The target is a type II toxin-antitoxin system mRNA interferase toxin of the bacterial RelE/StbE family.

Target sequence: MLLRPLKSRATTYLPSSSGKNLVSKMTYTIKYSPAVEKNLRALPQKELIRIKKKIESLAEKLPDRVTTKMKGNNNFHKIRSGNYRIIYEIHDDVLVVLVVKIGHRKDIYKHLS

Starting minibinder sequence: ESERERIRRLAKNVRRMIRILKEKLRELKKEGGPKKFIREFRRIIKDIERFLKKIEKDPNVKYEDAAKEKRRFMRRGRKLLKKVERAQQ

The predicted pose of the binder on its target:
């Protein structure tokens, strides 16, 4: 039995562009409030990297992941990164995760009214 | 911004989700994909279309309830897309 390469160039078909990108079309976009953008720039770089990684992972997994909604009459959700807490909103109508506050766990709730 | 305006924007996102799933369904039918997947896409599309009609027609639908249901459909759709892409490799 002669073994042959499976195909000379059958893989030269343009890949289905819709096939690989369709899940990404159903993913949330991350946005930061102006106050949070300032806070991020003031963080030690080690904490900044850790926090950004966490937020990016959140947005990628969000429809598949259970979130922690904060108590009270609000639309805030929280997630942890070490001693830091990240407060965000989910805007399903525009498919956005809006990060509204980042801070140390002891201080984070003082400015959320 | 009014709750009805938010629901209209949500409906636009639901229509986009239907369009994405229909695009994959057309691709599966053209390529002779497994009938199991074709049935699953048809079913989820039908369910989402029914949901879309409900949020457009019923003035008593609350945004937060509609948003939660949309997230559930989004989760179902993403799982199905991933399952099919894995099977195509």
């Amino acid at each position: 039995m002669l073994l042959r390469p499976l195909k000379s160039r059958a893989t030269t078909y343009l890949p289905s562009s819709s096939g690989k990108n369709l899940v990404s079309k159903m993913t949330y976009t991350i946005k930061y409030s102006p106050a949070v953008e300032k806070n991020l720039r003031a963080l030690p770089q080690k904490e900044l990297i850790r926090i950004k990684k966490k937020i990016e992972s959140l947005a990628e997994k969000l429809p598949d992941r259970v979130t922690t909604k904060m108590k009270g009459n609000n639309n805030f959700h929280k997630i942890r990164s070490g001693n830091y807490r990240i407060i965000y909103e989910i805007h399903d109508d525009v498919l956005v995760v809006l990060v509204v506050k980042i801070g140390h766990r002891k201080d984070i709730y003082k400015h959320l009214s | 911004e009014s709750e009805r305006e938010r629901i209209r924007r949500l409906a636009k996102n639901v229509r986009r989700m239907i369009r994405i799933l229909k695009e994959k369904l057309r691709e599966l039918k053209k390529e002779g994909g497994p009938k199991k997947f074709i049935r699953e896409f048809r079913r989820i599309i039908k369910d989402i279309e029914r949901f879309l009609k409900k949020i457009e027609k019923d003035p008593n639908v609350k945004y937060e309830d509609a948003a939660k249901e949309k997230r559930r459909f989004m989760r179902r759709g993403r799982k199905l897309l991933k399952k099919v892409e894995r099977a195509q490799q």

All structures here are computed, and every effect on binding is predicted from them rather than measured.

The first trial introduces p.Arg16Trp and p.Glu23Asp into binder helix 1. Arg16 hydrogen-bonds to the backbone of target Lys25, while Glu23 only grazes target Leu22 and Lys25. Under these edits, predicted binding is far worse. No reliable complex emerges, perhaps because the rigid indole cannot reproduce arginine's hydrogen bond.

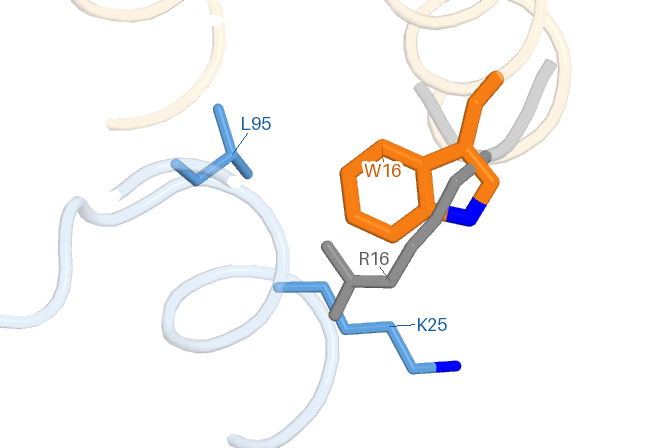
The p.Arg16Trp edit beside target Lys25 and Leu95, with the old side chain gray, the new one orange and target residues blue. Only one of the repeated predictions is pictured each time, with dashes for its possible hydrogen bonds; the description keeps to bonds found in a majority of the models.

The second trial combines p.Leu10Asn and p.Lys82Trp. Leu10 rests against target Asp92 and Asp93, and Lys82, in helix 3, against target Val23. With the binder so modified, its computed affinity falls steeply. Its placement becomes uncertain, and disturbed packing at either site could be responsible.

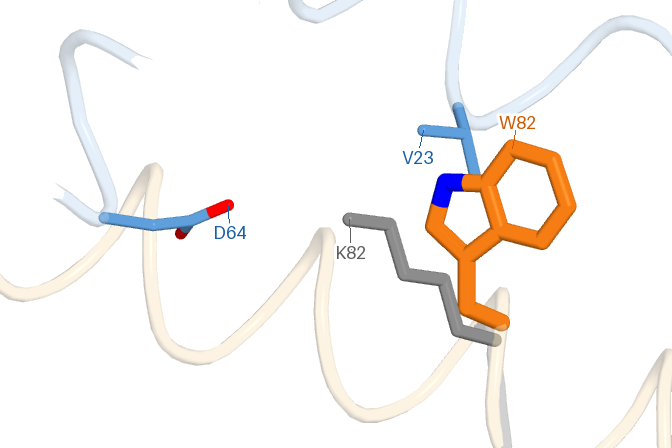
The p.Lys82Trp edit, overlaid on the parent pose, with target Val23 and Asp64.

Next, p.Glu27His and p.Arg71Asp replace a glutamate hydrogen-bonded to target Ser18 and an arginine salt-bridged to target Asp92. The predicted reading is a large loss of affinity. The binder finds no dependable position, plausibly because Asp71 turns an attraction into a repulsion.

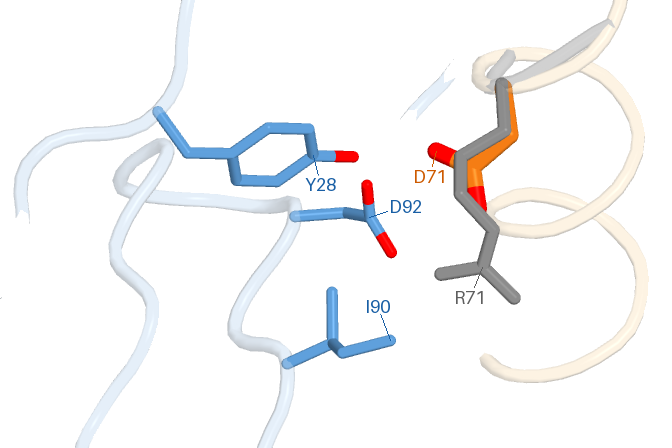
The p.Arg71Asp edit, overlaid on the parent pose, with target Tyr28, Ile90 and Asp92.

The fourth trial makes p.Lys24Phe and p.Glu85Lys. Lys24 touches target Leu22, while Glu85 lies against target Gly19 and Lys20 and hydrogen-bonds to the latter's backbone. Under this pair, modelled binding is much weaker. New contacts cannot be assigned, but lysine's inability to accept a hydrogen bond may contribute.

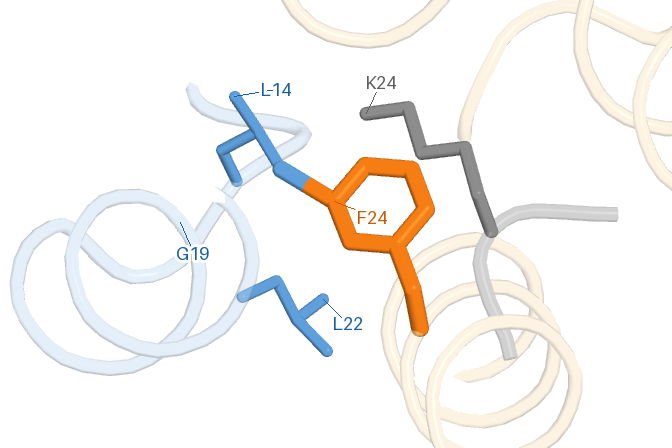
The p.Lys24Phe edit with target Leu14, Gly19 and Leu22.

In the fifth trial, p.Leu10Lys alters the leucine beside target Asp92 and Asp93, and p.Arg75Ser shortens a side chain lying on target Pro63 and Asp64. Through these edits, expected affinity drops sharply. The binding geometry is unresolved, although serine is probably too short to preserve arginine's packing.

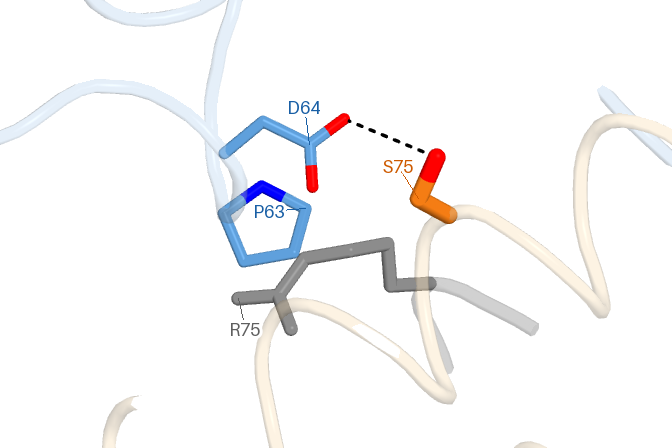
The p.Arg75Ser edit with target Pro63 and Asp64.

The sixth trial pairs p.Arg9Asn with p.Tyr63Lys. Arg9 forms a salt bridge with target Asp93, and Tyr63 hydrogen-bonds to the backbone of target Asp92 and Asp93. The calculation points to a large loss of affinity. No trustworthy arrangement remains, possibly because two attachments to one loop are altered together.

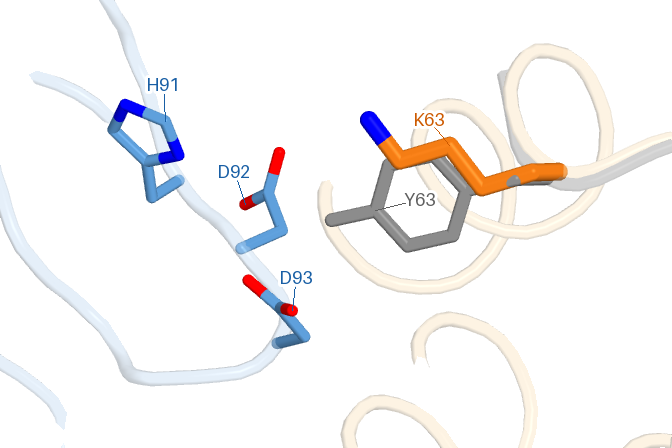
The p.Tyr63Lys edit, overlaid on the parent pose, with target His91, Asp92 and Asp93.

The seventh trial places p.Lys70Phe and p.Lys79Arg in helix 3. Lys70 is salt-bridged to target Asp92, whereas Lys79 has no persistent target contact. Under these edits, predicted binding is better, and both enter the parent sequence. Phe70 lies against target Met26, Asp92 and Leu95, Arg79 stays unengaged, and binder Arg6 gains a hydrogen bond to target His91. Covering nonpolar surface probably outweighs the lost salt bridge, though neither edit is tested alone.

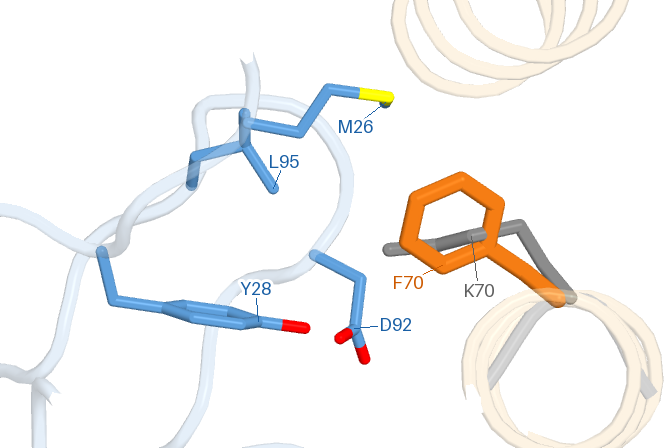
The p.Lys70Phe edit with target Met26, Tyr28, Asp92 and Leu95.

Then p.Gly33Ala changes a loop residue without lasting target contacts, and p.Phe70Asn removes the ring resting on target Met26, Asp92 and Leu95. So modified, the binder loses computed affinity. It shifts, and Asn70 merely brushes target Tyr28 and Asp92, suggesting that a small polar amide covers this patch poorly.

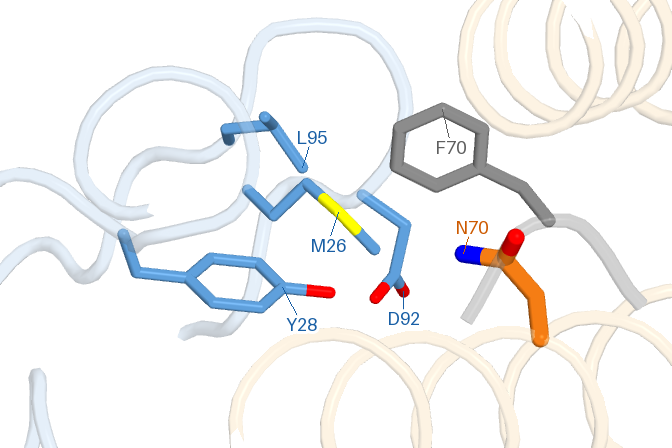
The p.Phe70Asn edit with target Met26, Tyr28, Asp92 and Leu95.

The ninth trial tests p.Leu10Arg and p.Lys24Arg. Leu10 adjoins target Asp92 and Asp93, and Lys24 now hydrogen-bonds to target Ser18. The prediction suggests no real difference in affinity, so the parent sequence stands. Arg10 pairs with target Asp93 and touches Val94, while Arg24 meets target Leu22. The binder shifts, however, and its Arg6 loses bonds to target His91 and Asp93, which may cancel the gains.

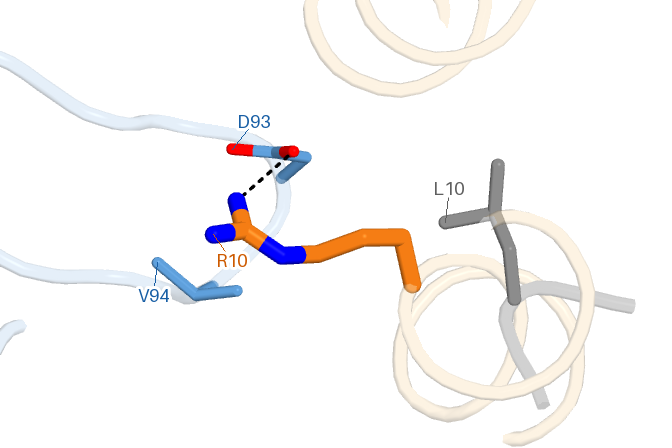
The p.Leu10Arg edit with target Asp93 and Val94, the parent overlaid on the new pose.

In the tenth trial, p.Met17Tyr and p.Glu85Leu replace residues touching target Met26 and Ser17, respectively. Under these changes, modelled binding is worse. Tyr17 retains the methionine contact, Leu85 scarcely reaches target Lys20, and binder Phe70 parts from target Asp92 and Leu95. That indirect loss of packing may explain the decline.

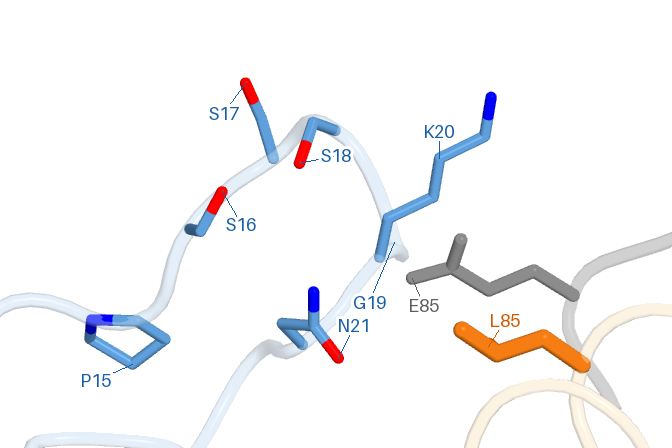
The p.Glu85Leu edit beside target residues Pro15 to Asn21.

The eleventh trial applies p.Tyr63Lys and p.Phe70Lys. Tyr63 hydrogen-bonds to target Asp92 and Asp93, and Phe70 covers target Met26, Asp92 and Leu95. Through these replacements, predicted affinity falls a long way. The complex cannot be placed with confidence, which suggests that positive charge is no substitute for these rings, even beside an acidic loop.

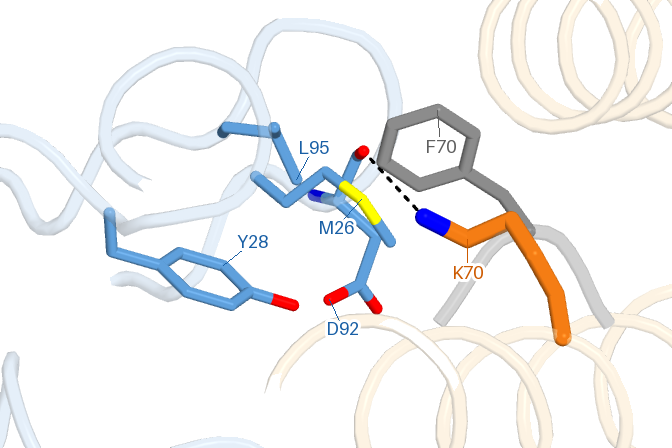
The p.Phe70Lys edit with target Met26, Tyr28, Asp92 and Leu95.

Next come p.Glu3Asp and p.Glu27Leu, at helix 1 positions that make no sustained target contact in the parent sequence. The computed verdict is a gain in affinity, and both are carried forward. Neither new residue engages the target steadily, so the contacts do not explain the improvement.

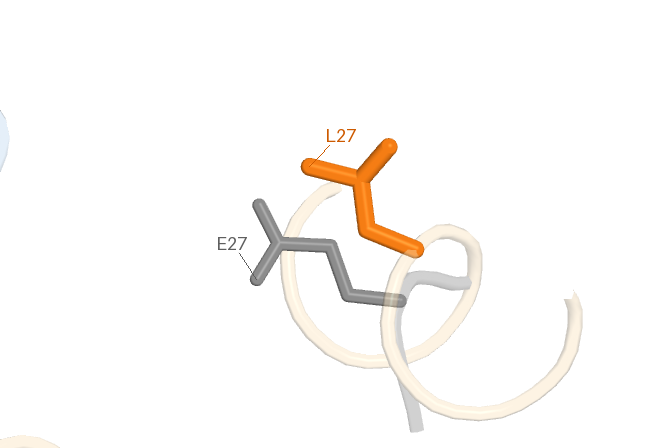
The p.Glu27Leu edit, with no target residue near enough to be drawn.

The thirteenth trial makes p.Ala67Glu and p.Arg75Val, where Ala67 abuts target Asp92 and Arg75 touches target Asp64. Under these edits, expected binding is far worse. Val75 meets target Pro63 instead, Glu67 brings its negative charge close to target Asp92, and binder Tyr63 loses a hydrogen bond to target Asp93. Repulsion between the carboxylates is a likely contributor.

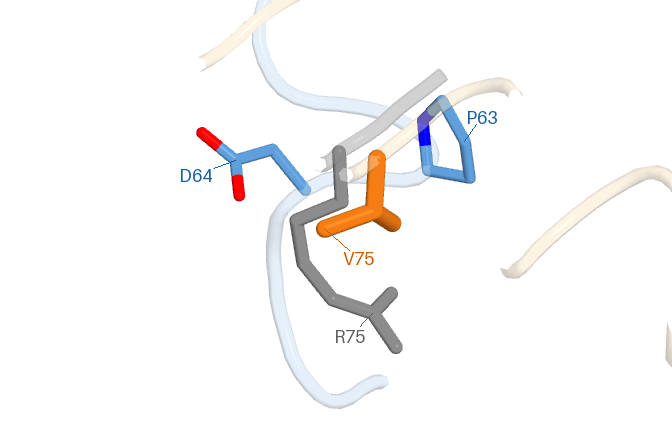
The p.Arg75Val edit with target Pro63 and Asp64.

In the fourteenth trial, p.Met74Phe and p.Arg78Tyr replace helix 3 residues lying on target Met26 and Leu62, respectively. With this modification, predicted affinity holds steady, and neither edit is kept. Phe74 spans target Met26, Thr27 and Tyr28, while Tyr78 touches target Val23 and hydrogen-bonds to Glu60. The wider contact brings no evident benefit, perhaps because the edits offset each other.

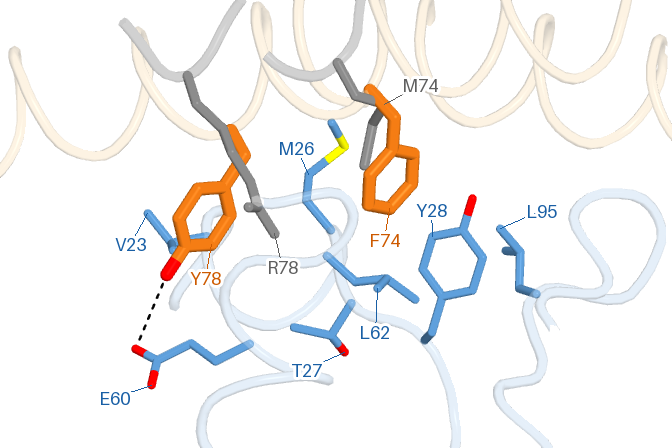
The p.Arg78Tyr and p.Met74Phe edits with target Val23, Met26, Tyr28, Glu60 and Leu62.

The fifteenth trial combines p.Asn13Thr with p.Met74Phe. Asn13 hydrogen-bonds to the backbone of target Asp92 and Asp93 and touches Leu95, while binder Met74 rests on target Met26. The modelling indicates a gain in affinity, and both join the parent sequence. Thr13 keeps the contacts with target Asp93 and Leu95, and Phe74 reaches target Met26, Thr27, Tyr28, Pro63 and Leu95. The ring may fill this largely nonpolar surface better with binder Arg78 retained, although threonine could also contribute.

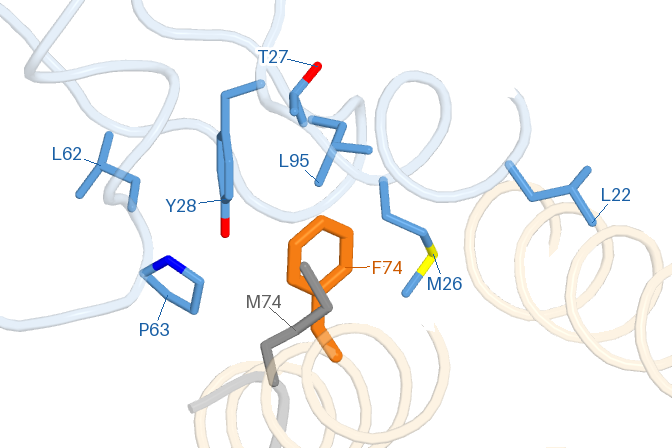
The p.Met74Phe edit with target Met26, Thr27, Tyr28, Pro63 and Leu95.

The sixteenth trial introduces p.Arg6Val and p.Ala67Ile, at residues now in only glancing contact with target Asp93 and Asp92, respectively. Under this pair, predicted binding is far worse. Val6 meets target Arg65, Ile67 meets target Asp64, and binder Tyr63 loses its hold on target Asp93. Added bulk at position 67 may displace the binder from the acidic loop.

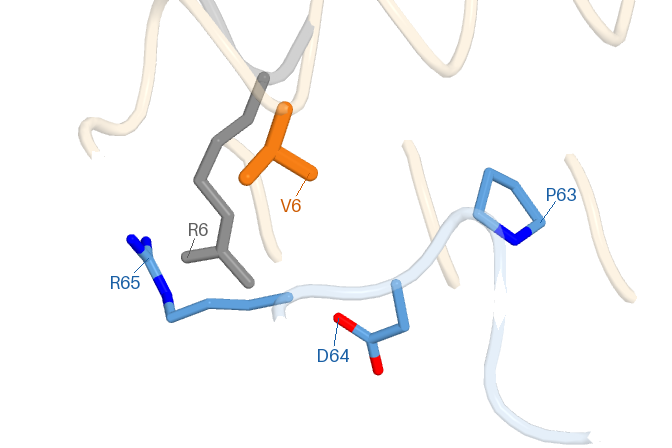
The p.Arg6Val edit with target Pro63, Asp64 and Arg65, the parent overlaid on the new pose.

The best design is therefore that of the fifteenth trial, predicted to bind far better than the start. It carries p.Glu3Asp, p.Asn13Thr, p.Glu27Leu, p.Lys70Phe, p.Met74Phe and p.Lys79Arg.

Final sequence: ESDRERIRRLAKTVRRMIRILKEKLRLLKKEGGPKKFIREFRRIIKDIERFLKKIEKDPNVKYEDAAKEFRRFFRRGRRLLKKVERAQQ

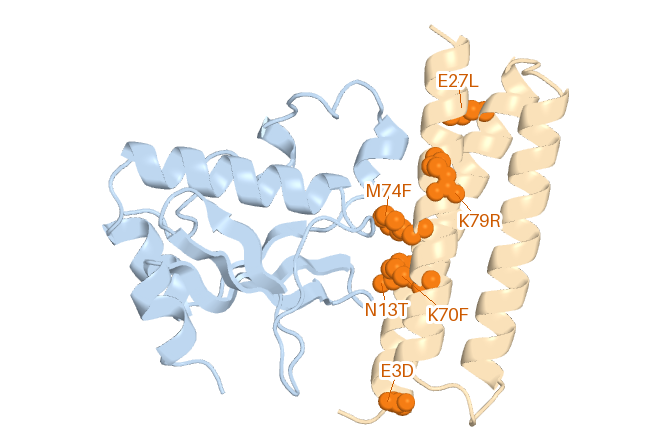
The final complex, with the target pale blue, the binder pale orange and side chains that differ from the start as orange spheres.

The predictions favor phenylalanines at binder positions 70 and 74, over the nonpolar surface around target Met26 and Leu95. Hydrophobic binder residues Met17, Ile20 and Leu81 extend this cover toward target Leu22 and Val23. The target's Asp92–Asp93 loop is best met by arginines at positions 9 and 71 for salt bridges, and by binder Thr13 and Tyr63 for backbone hydrogen bonds. Binder Arg78 adds bonds to the target backbone at Met26 and Glu60 to Leu62. The predictions disfavor acidic residues at binder positions 67 and 71, bulk at 67, lysine at 63, polar residues at 70 and short side chains at 75, although each preference is inferred from edits made in pairs.